# Mutations in a nanobody designed against a FlgD Ig-like domain

The target is a FlgD Ig-like domain-containing protein from a Gemmatimonadota bacterium.

Target sequence: MREDDPPKGFKLEQNYPNPFNPETRIPFTLDESLFEDGEPPAVSIRIFNILTQYVASPVALRVPGGDRLPVLQMEYPAPGRYEAYWDGRDRNGNLVASGIYLVQMTVGGKKDFIKMFVTK

Starting nanobody, numbered sequentially along the chain: QVQLVESGGGSVQAGGSLRLSCAASGNTSSIRIVGWFRQAPGKEREGVAALLKMLNLTYYADSVKGRFTVSLDNAKNTVYLQMNSLKPEDTALYYCAAVDSLPDLANIRPSDFQYWGQGTQVTVSA

A model of the two together, with the target as the first chain:
Amino acid sequence: MREDDPPKGFKLEQNYPNPFNPETRIPFTLDESLFEDGEPPAVSIRIFNILTQYVASPVALRVPGGDRLPVLQMEYPAPGRYEAYWDGRDRNGNLVASGIYLVQMTVGGKKDFIKMFVTK
Amino acid sequence: QVQLVESGGGSVQAGGSLRLSCAASGNTSSIRIVGWFRQAPGKEREGVAALLKMLNLTYYADSVKGRFTVSLDNAKNTVYLQMNSLKPEDTALYYCAAVDSLPDLANIRPSDFQYWGQGTQVTVSA
Repeated sequence: MREDDPPKGFKLEQNYPNPFNPETRIPFTLDESLFEDGEPPAVSIRIFNILTQYVASPVALRVPGGDRLPVLQMEYPAPGRYEAYWDGRDRNGNLVASGIYLVQMTVGGKKDFIKMFVTK
Repeated sequence: QVQLVESGGGSVQAGGSLRLSCAASGNTSSIRIVGWFRQAPGKEREGVAALLKMLNLTYYADSVKGRFTVSLDNAKNTVYLQMNSLKPEDTALYYCAAVDSLPDLANIRPSDFQYWGQGTQVTVSA
């Protein structure tokens, strides 16, 4: 996003640990601006392999009504810093191969990205 | 908004080379993937190559592997397609395209891309 674009109102932060085996936490922040219209923002976090094929979504931590559910169109109740948790498994329950993975966070059509490193 | 402009097309004999350019302007920092597509008369637009900017990784259709190379000049916001050992079957209108999400690079499709250039003609004679 160019410097002169409006702020997104959220930020995806570097996962920790990184590299990781097999699990990691993915922090992110939701700014007050996302809550100004009275509707809670819906957040999606998706993890992709290097061919940009969807692998999994991490689960929400300590979110009322959404704890341990995949962060997909998940409504968050308030501004603040949150974490999502990924156990390193794909949607079939298999541990993923070591290597680079991309994380996409989406809120209101806007996106933020990080890369993560899975090790064994 | 992102605008894409292709250039560098032309006519060349088989075995020759051309370098296409795709100059990007506008909100280019949001772009994650740039793709090259081509369309020959009477055929569907097909993916030729792609660049995943975050990792500087490139992907190629089997028909062009070893002959075509994608590169990026960040300072100029320009992606290049170097086409070597050209064949008559490479004759087509070539398009660059871009998207701010992560489509499946093992099977790129025109519908996965949000922004398109107008195309530049490449003609390879026997």

All structures and binding effects described here are computed predictions, not measurements.

Trial 1. Mutating Pro103 to Arg in the binder's CDR3 makes the design rank far lower than the starting nanobody, its parent. The proline's backbone hydrogen-bonds to target Thr52, whereas the arginine variant cannot be placed reliably on the target. A long, charged side chain may be hard to accommodate so close to the target surface.

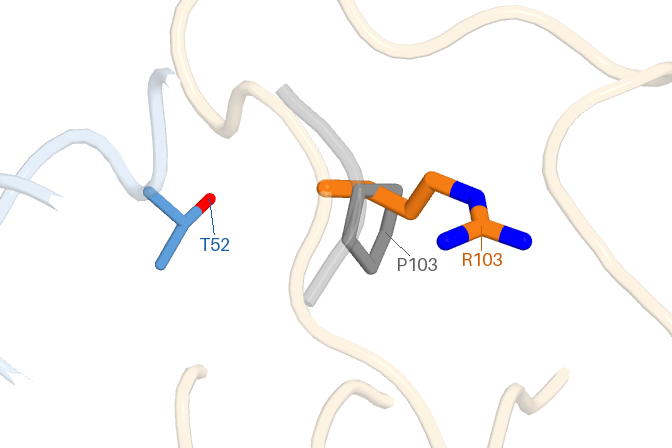
Binder Pro103 to Arg beside target Thr52, with the old side chain in gray, the new one in orange and the target in blue. Throughout, dashed lines are the polar contacts of just the one model drawn; the text counts only contacts that most of the models share.

Trial 2. Mutating the same Pro103 to Val makes the design rank higher. The backbone hydrogen bond to target Thr52 persists, and binder Leu102 gains one to target Gln104, although binder Leu55 loses contact with target Ile100. Removing the proline ring may let the loop settle more favorably without adding much bulk. This variant becomes the parent.

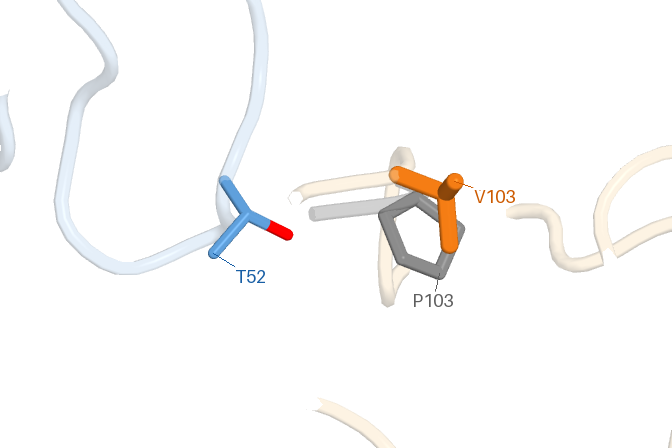
Binder Pro103 to Val, shown with target Thr52.

Trial 3. Ala106 to Val, also in CDR3, is predicted to stabilize the complex. Alanine only grazes target Leu51 and Gln53, while valine rests against Leu51, and binder Leu55 regains its contact with target Ile100. The larger aliphatic group probably covers more of the nonpolar surface of Leu51. Val106 is carried forward.

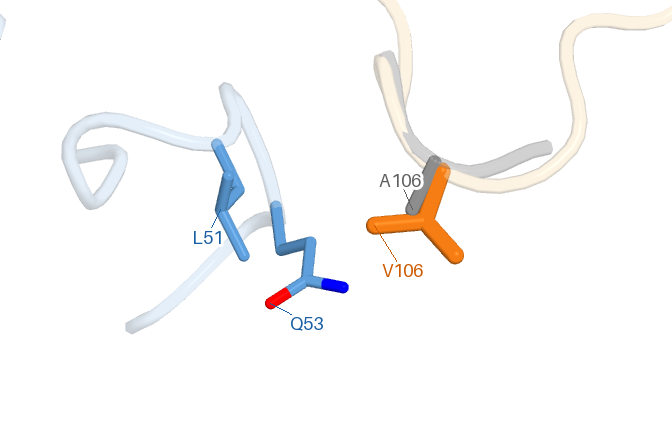
Binder Ala106 to Val near target Leu51 and Gln53.

Trial 4. Ile33 to Thr in CDR1 and Ser101 to Val in CDR3 together rank far lower. In the parent, Ile33 lightly brushes target Thr52 and Ser101 lies against target Lys111. The double mutant has no dependable binding geometry, and the effects of its two mutations cannot be separated.

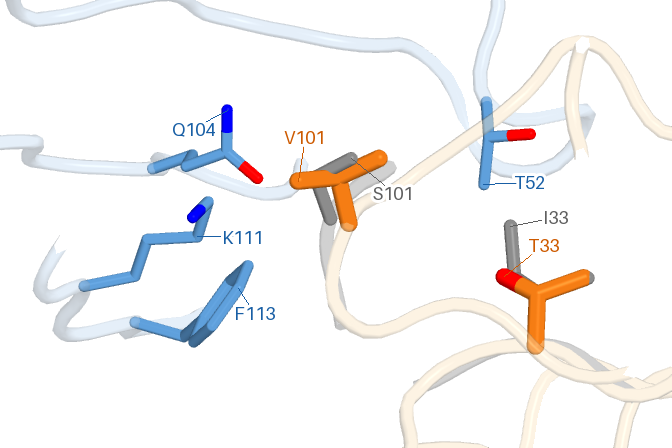
Binder Ile33 to Thr and Ser101 to Val, with target Thr52, Gln104, Lys111 and Phe113.

Trial 5. With Val106 to His in CDR3, the design ranks lower. Histidine still meets target Leu51, so no lost contact explains the decline. A plausible reading is that the flat, polar imidazole complements a leucine less well than valine's compact hydrocarbon does. The parent keeps Val106.

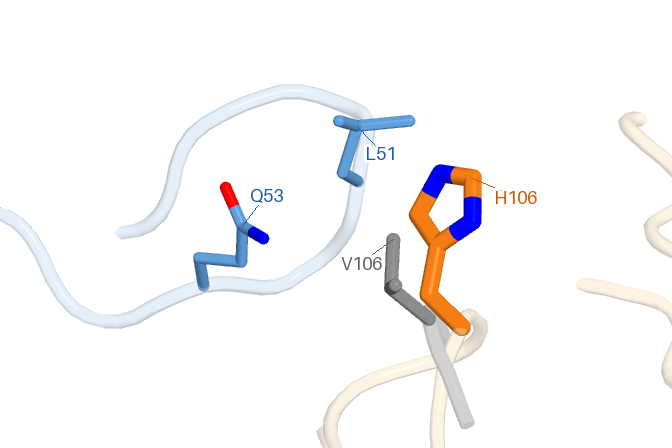
Binder Val106 to His next to target Leu51 and Gln53.

Trial 6. Ser101 to Lys in CDR3 is predicted to destabilize the complex greatly. The serine sits against target Lys111, which also forms a salt bridge with binder Asp100, but the lysine variant finds no convincing placement. Crowding and repulsion between the two lysines are both possible causes.

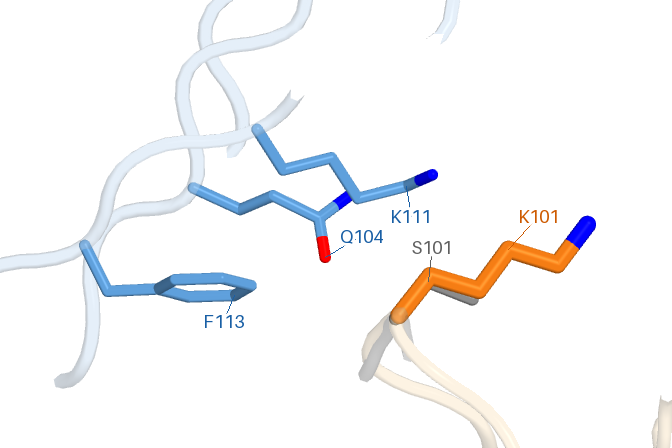
Binder Ser101 to Lys, overlaid on the parent's pose, with target Gln104, Lys111 and Phe113.

Trial 7. Ser29 to Gly in CDR1 leaves the ranking essentially unchanged. Serine touches target Arg2 and hydrogen-bonds to target Asp5, while glycine makes no lasting contact. These interactions near the target's N-terminus appear to contribute little, perhaps because water can satisfy the same polar groups. The parent is retained.

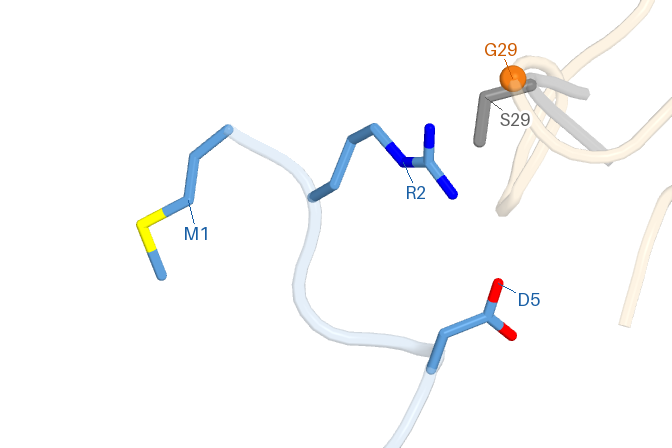
Binder Ser29 to Gly beside target Met1, Arg2 and Asp5.

Trial 8. Combining Leu52 to Met in CDR2 with Ser101 to Tyr in CDR3 gives a design that ranks far lower. Methionine keeps the contacts with target Thr52 and Leu102, and tyrosine stays against target Lys111, but binder Leu55 parts from target Ile50 and Ile100. The new side chains may shift the binder enough to loosen this hydrophobic packing, though neither can be blamed individually.

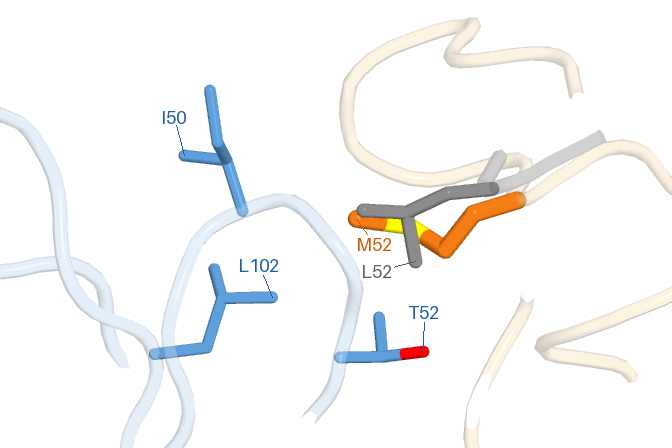
Binder Leu52 to Met among target Ile50, Thr52 and Leu102.

Trial 9. A large destabilization is predicted for Met54 to Ile in CDR2. Methionine lies against target Leu102 and Phe113, whereas isoleucine only skims target Lys115. Binder Leu55 also loses its contact with that lysine. Hydrophobicity alone seems insufficient here: methionine's flexible, unbranched chain probably reaches a surface that the shorter, beta-branched isoleucine cannot.

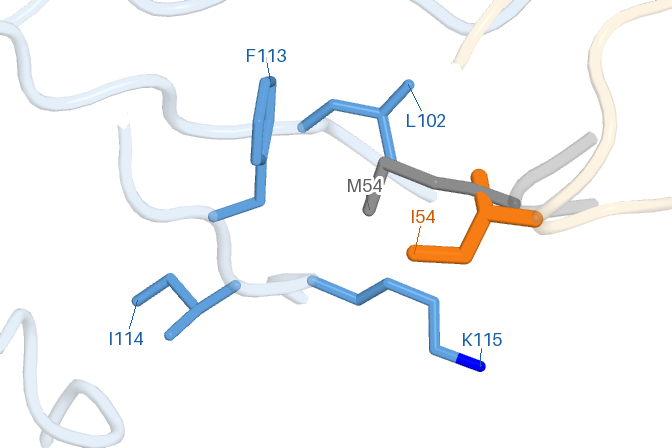
Binder Met54 to Ile with target Leu102, Phe113, Ile114 and Lys115.

Trial 10. Ser29 to Gly in CDR1, paired with Leu102 to Ile in CDR3, ranks far lower. Binder Leu102 nestles among target Phe48, Thr52, Leu102 and Phe113. Isoleucine keeps the backbone hydrogen bond to target Gln104 but no longer reaches the target leucine. Binder Leu52, Leu55 and Asp104 also lose packing against target Thr52, Lys115 and Gln53, respectively. Since Gly29 alone is neutral in this parent, the altered branching at position 102 is the likely cause.

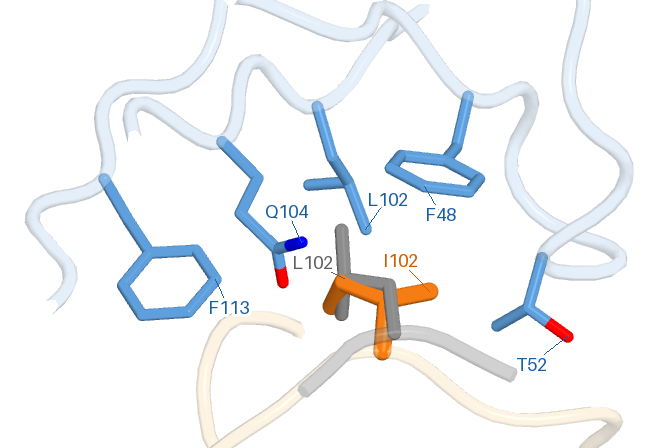
Binder Leu102 to Ile among target Phe48, Thr52, Leu102, Gln104 and Phe113.

Trial 11. Leu57 to Val in CDR2 ranks higher than the parent. Leucine rests on target Ile50, while the shorter valine only brushes target Ile50 and Leu51, and binder Leu105 loses its packing against target Thr52. The contacts do not explain the gain. Val57 joins Val103 and Val106 in the parent.

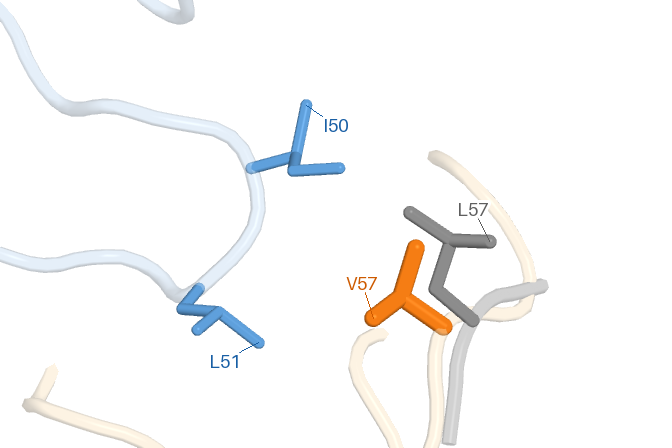
Binder Leu57 to Val near target Ile50 and Leu51.

Trial 12. Changing the binder's Leu102 to Val is predicted to destabilize the complex severely. Like isoleucine, valine keeps its contacts with target Phe48, Thr52, Gln104 and Phe113 but misses target Leu102. Binder Ile33 and Asp104 lose packing against target Thr52 and Gln53, respectively, and the backbone hydrogen bond between binder Leu105 and target Leu51 disappears. Leucine's reach seems to help seat the surrounding loop.

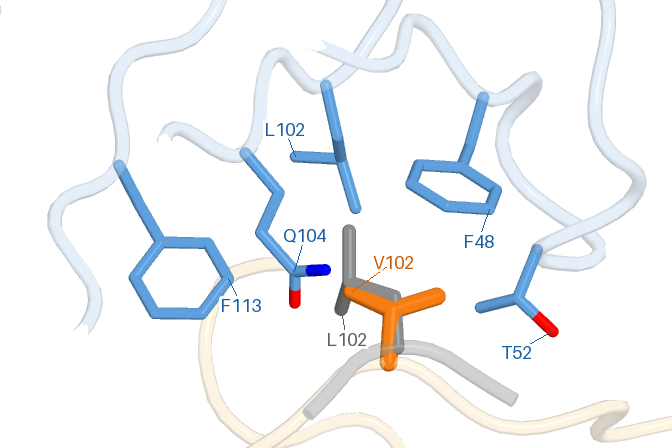
Binder Leu102 to Val with target Phe48, Thr52, Leu102, Gln104 and Phe113.

Trial 13. The design with Ser30 to Tyr in CDR1 and Leu102 to Ser in CDR3 ranks far lower. In the parent, Ser30 has no persistent partner, while Leu102 occupies the hydrophobic patch around target Phe48 and Phe113. The variant's position on the target is uncertain. A small polar serine probably serves that patch poorly, in keeping with the other substitutions at 102, but an effect of Tyr30 cannot be excluded.

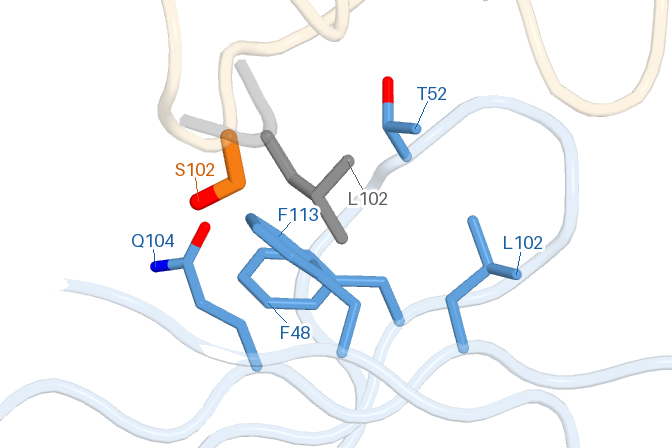
Binder Leu102 to Ser, overlaid on the parent's pose, with target Phe48, Thr52, Leu102, Gln104 and Phe113.

Trial 14. Arg32 to Gln in CDR1 and Leu52 to Gly in CDR2 are together predicted to stabilize the complex. Glutamine preserves arginine's contact with target Phe113, while glycine gives up target Thr52 and Leu102. Binder Met54 gains contact with target Lys115, although target Thr52 loses its packing with binder Ile33 and its hydrogen bond to the backbone of binder Leu105. Less positive charge may suit this lysine-bearing surface, or glycine may let CDR2 resettle, but neither mutation is tested alone. Both are carried forward.

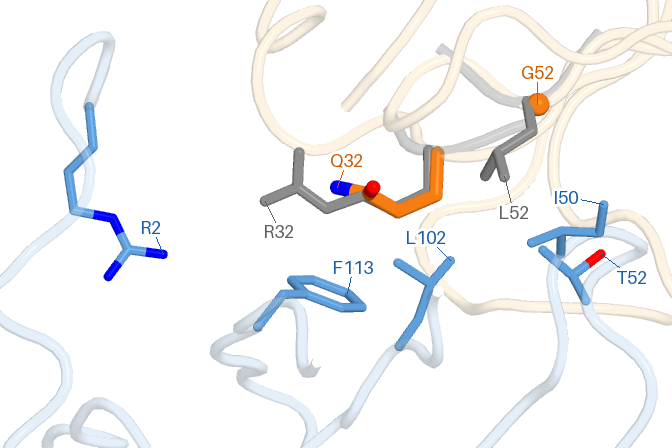
Binder Arg32 to Gln and Leu52 to Gly, with target Arg2, Ile50, Thr52, Leu102 and Phe113.

Trial 15. Asn27 to Met in CDR1 ranks about level with the parent. Both side chains make only glancing contact with target Asp5, so methionine apparently finds no useful nonpolar surface to cover. Asn27 stays.

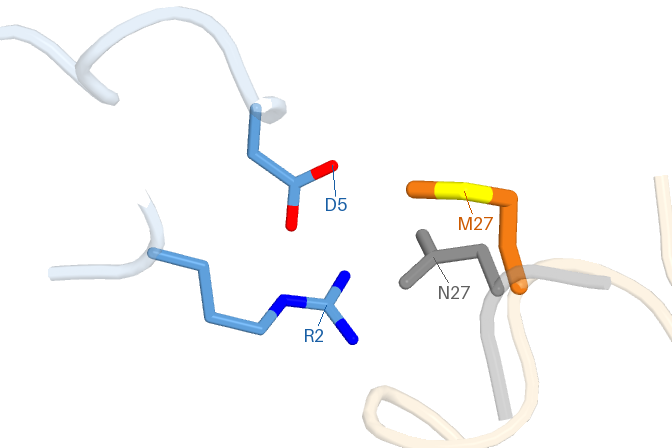
Binder Asn27 to Met near target Arg2 and Asp5.

Trial 16. Mutating Asn27 to Lys has no appreciable effect on predicted stability. Lysine turns the marginal contact with target Asp5 into a salt bridge. The attraction may be offset by the cost of removing water from the charges and restraining a flexible side chain. The mutation is not kept.

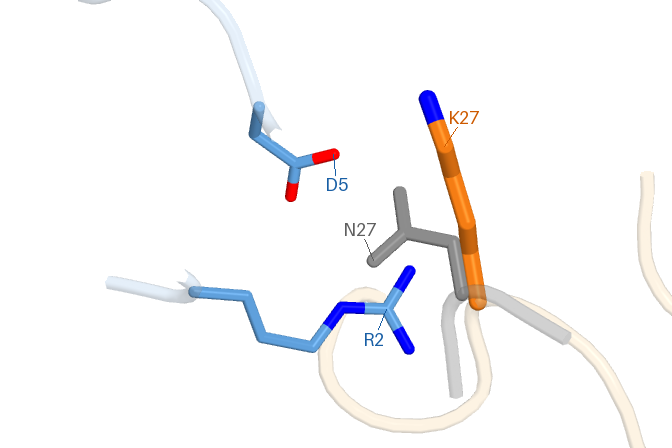
Binder Asn27 to Lys beside target Arg2 and Asp5.

The best design overall comes from trial 14 and ranks far higher than the starting nanobody. It carries Arg32 to Gln, Leu52 to Gly, Leu57 to Val, Pro103 to Val and Ala106 to Val.

Final sequence: QVQLVESGGGSVQAGGSLRLSCAASGNTSSIQIVGWFRQAPGKEREGVAALGKMLNVTYYADSVKGRFTVSLDNAKNTVYLQMNSLKPEDTALYYCAAVDSLVDLVNIRPSDFQYWGQGTQVTVSA

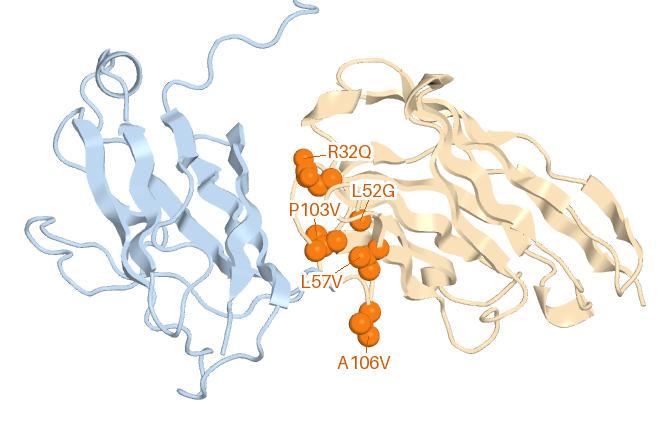
The final complex, with the target in pale blue, the binder in pale orange and the side chains that differ from the start as orange spheres.

For this target, the predictions favor a binder that fits the hydrophobic surface formed by target Phe48, Ile50, Ile100, Leu102 and Phe113 with side chains of the appropriate shape and reach. Leucine is preferred at binder position 102 and methionine at 54, while binder Leu55 extends the packing toward target Ile50, Ile100 and Lys115. Valine is the best residue tried at binder positions 103 and 106, in a stretch of CDR3 that hydrogen-bonds to the target loop from Leu51 to Gln53. Binder Asp100 pairs with target Lys111 and binder Asp104 with target Gln53, though neither aspartate is tested by mutation. The predictions also favor Val57, and Gln32 together with Gly52, in the binder.

They disfavor beta-branched replacements at binder positions 54 and 102, arginine at 103 and histidine at 106. Serine is the safest choice at 101, where every design with a larger residue ranks far lower, although only lysine is tested alone. Adding or removing polar contacts near the target's N-terminus makes little predicted difference.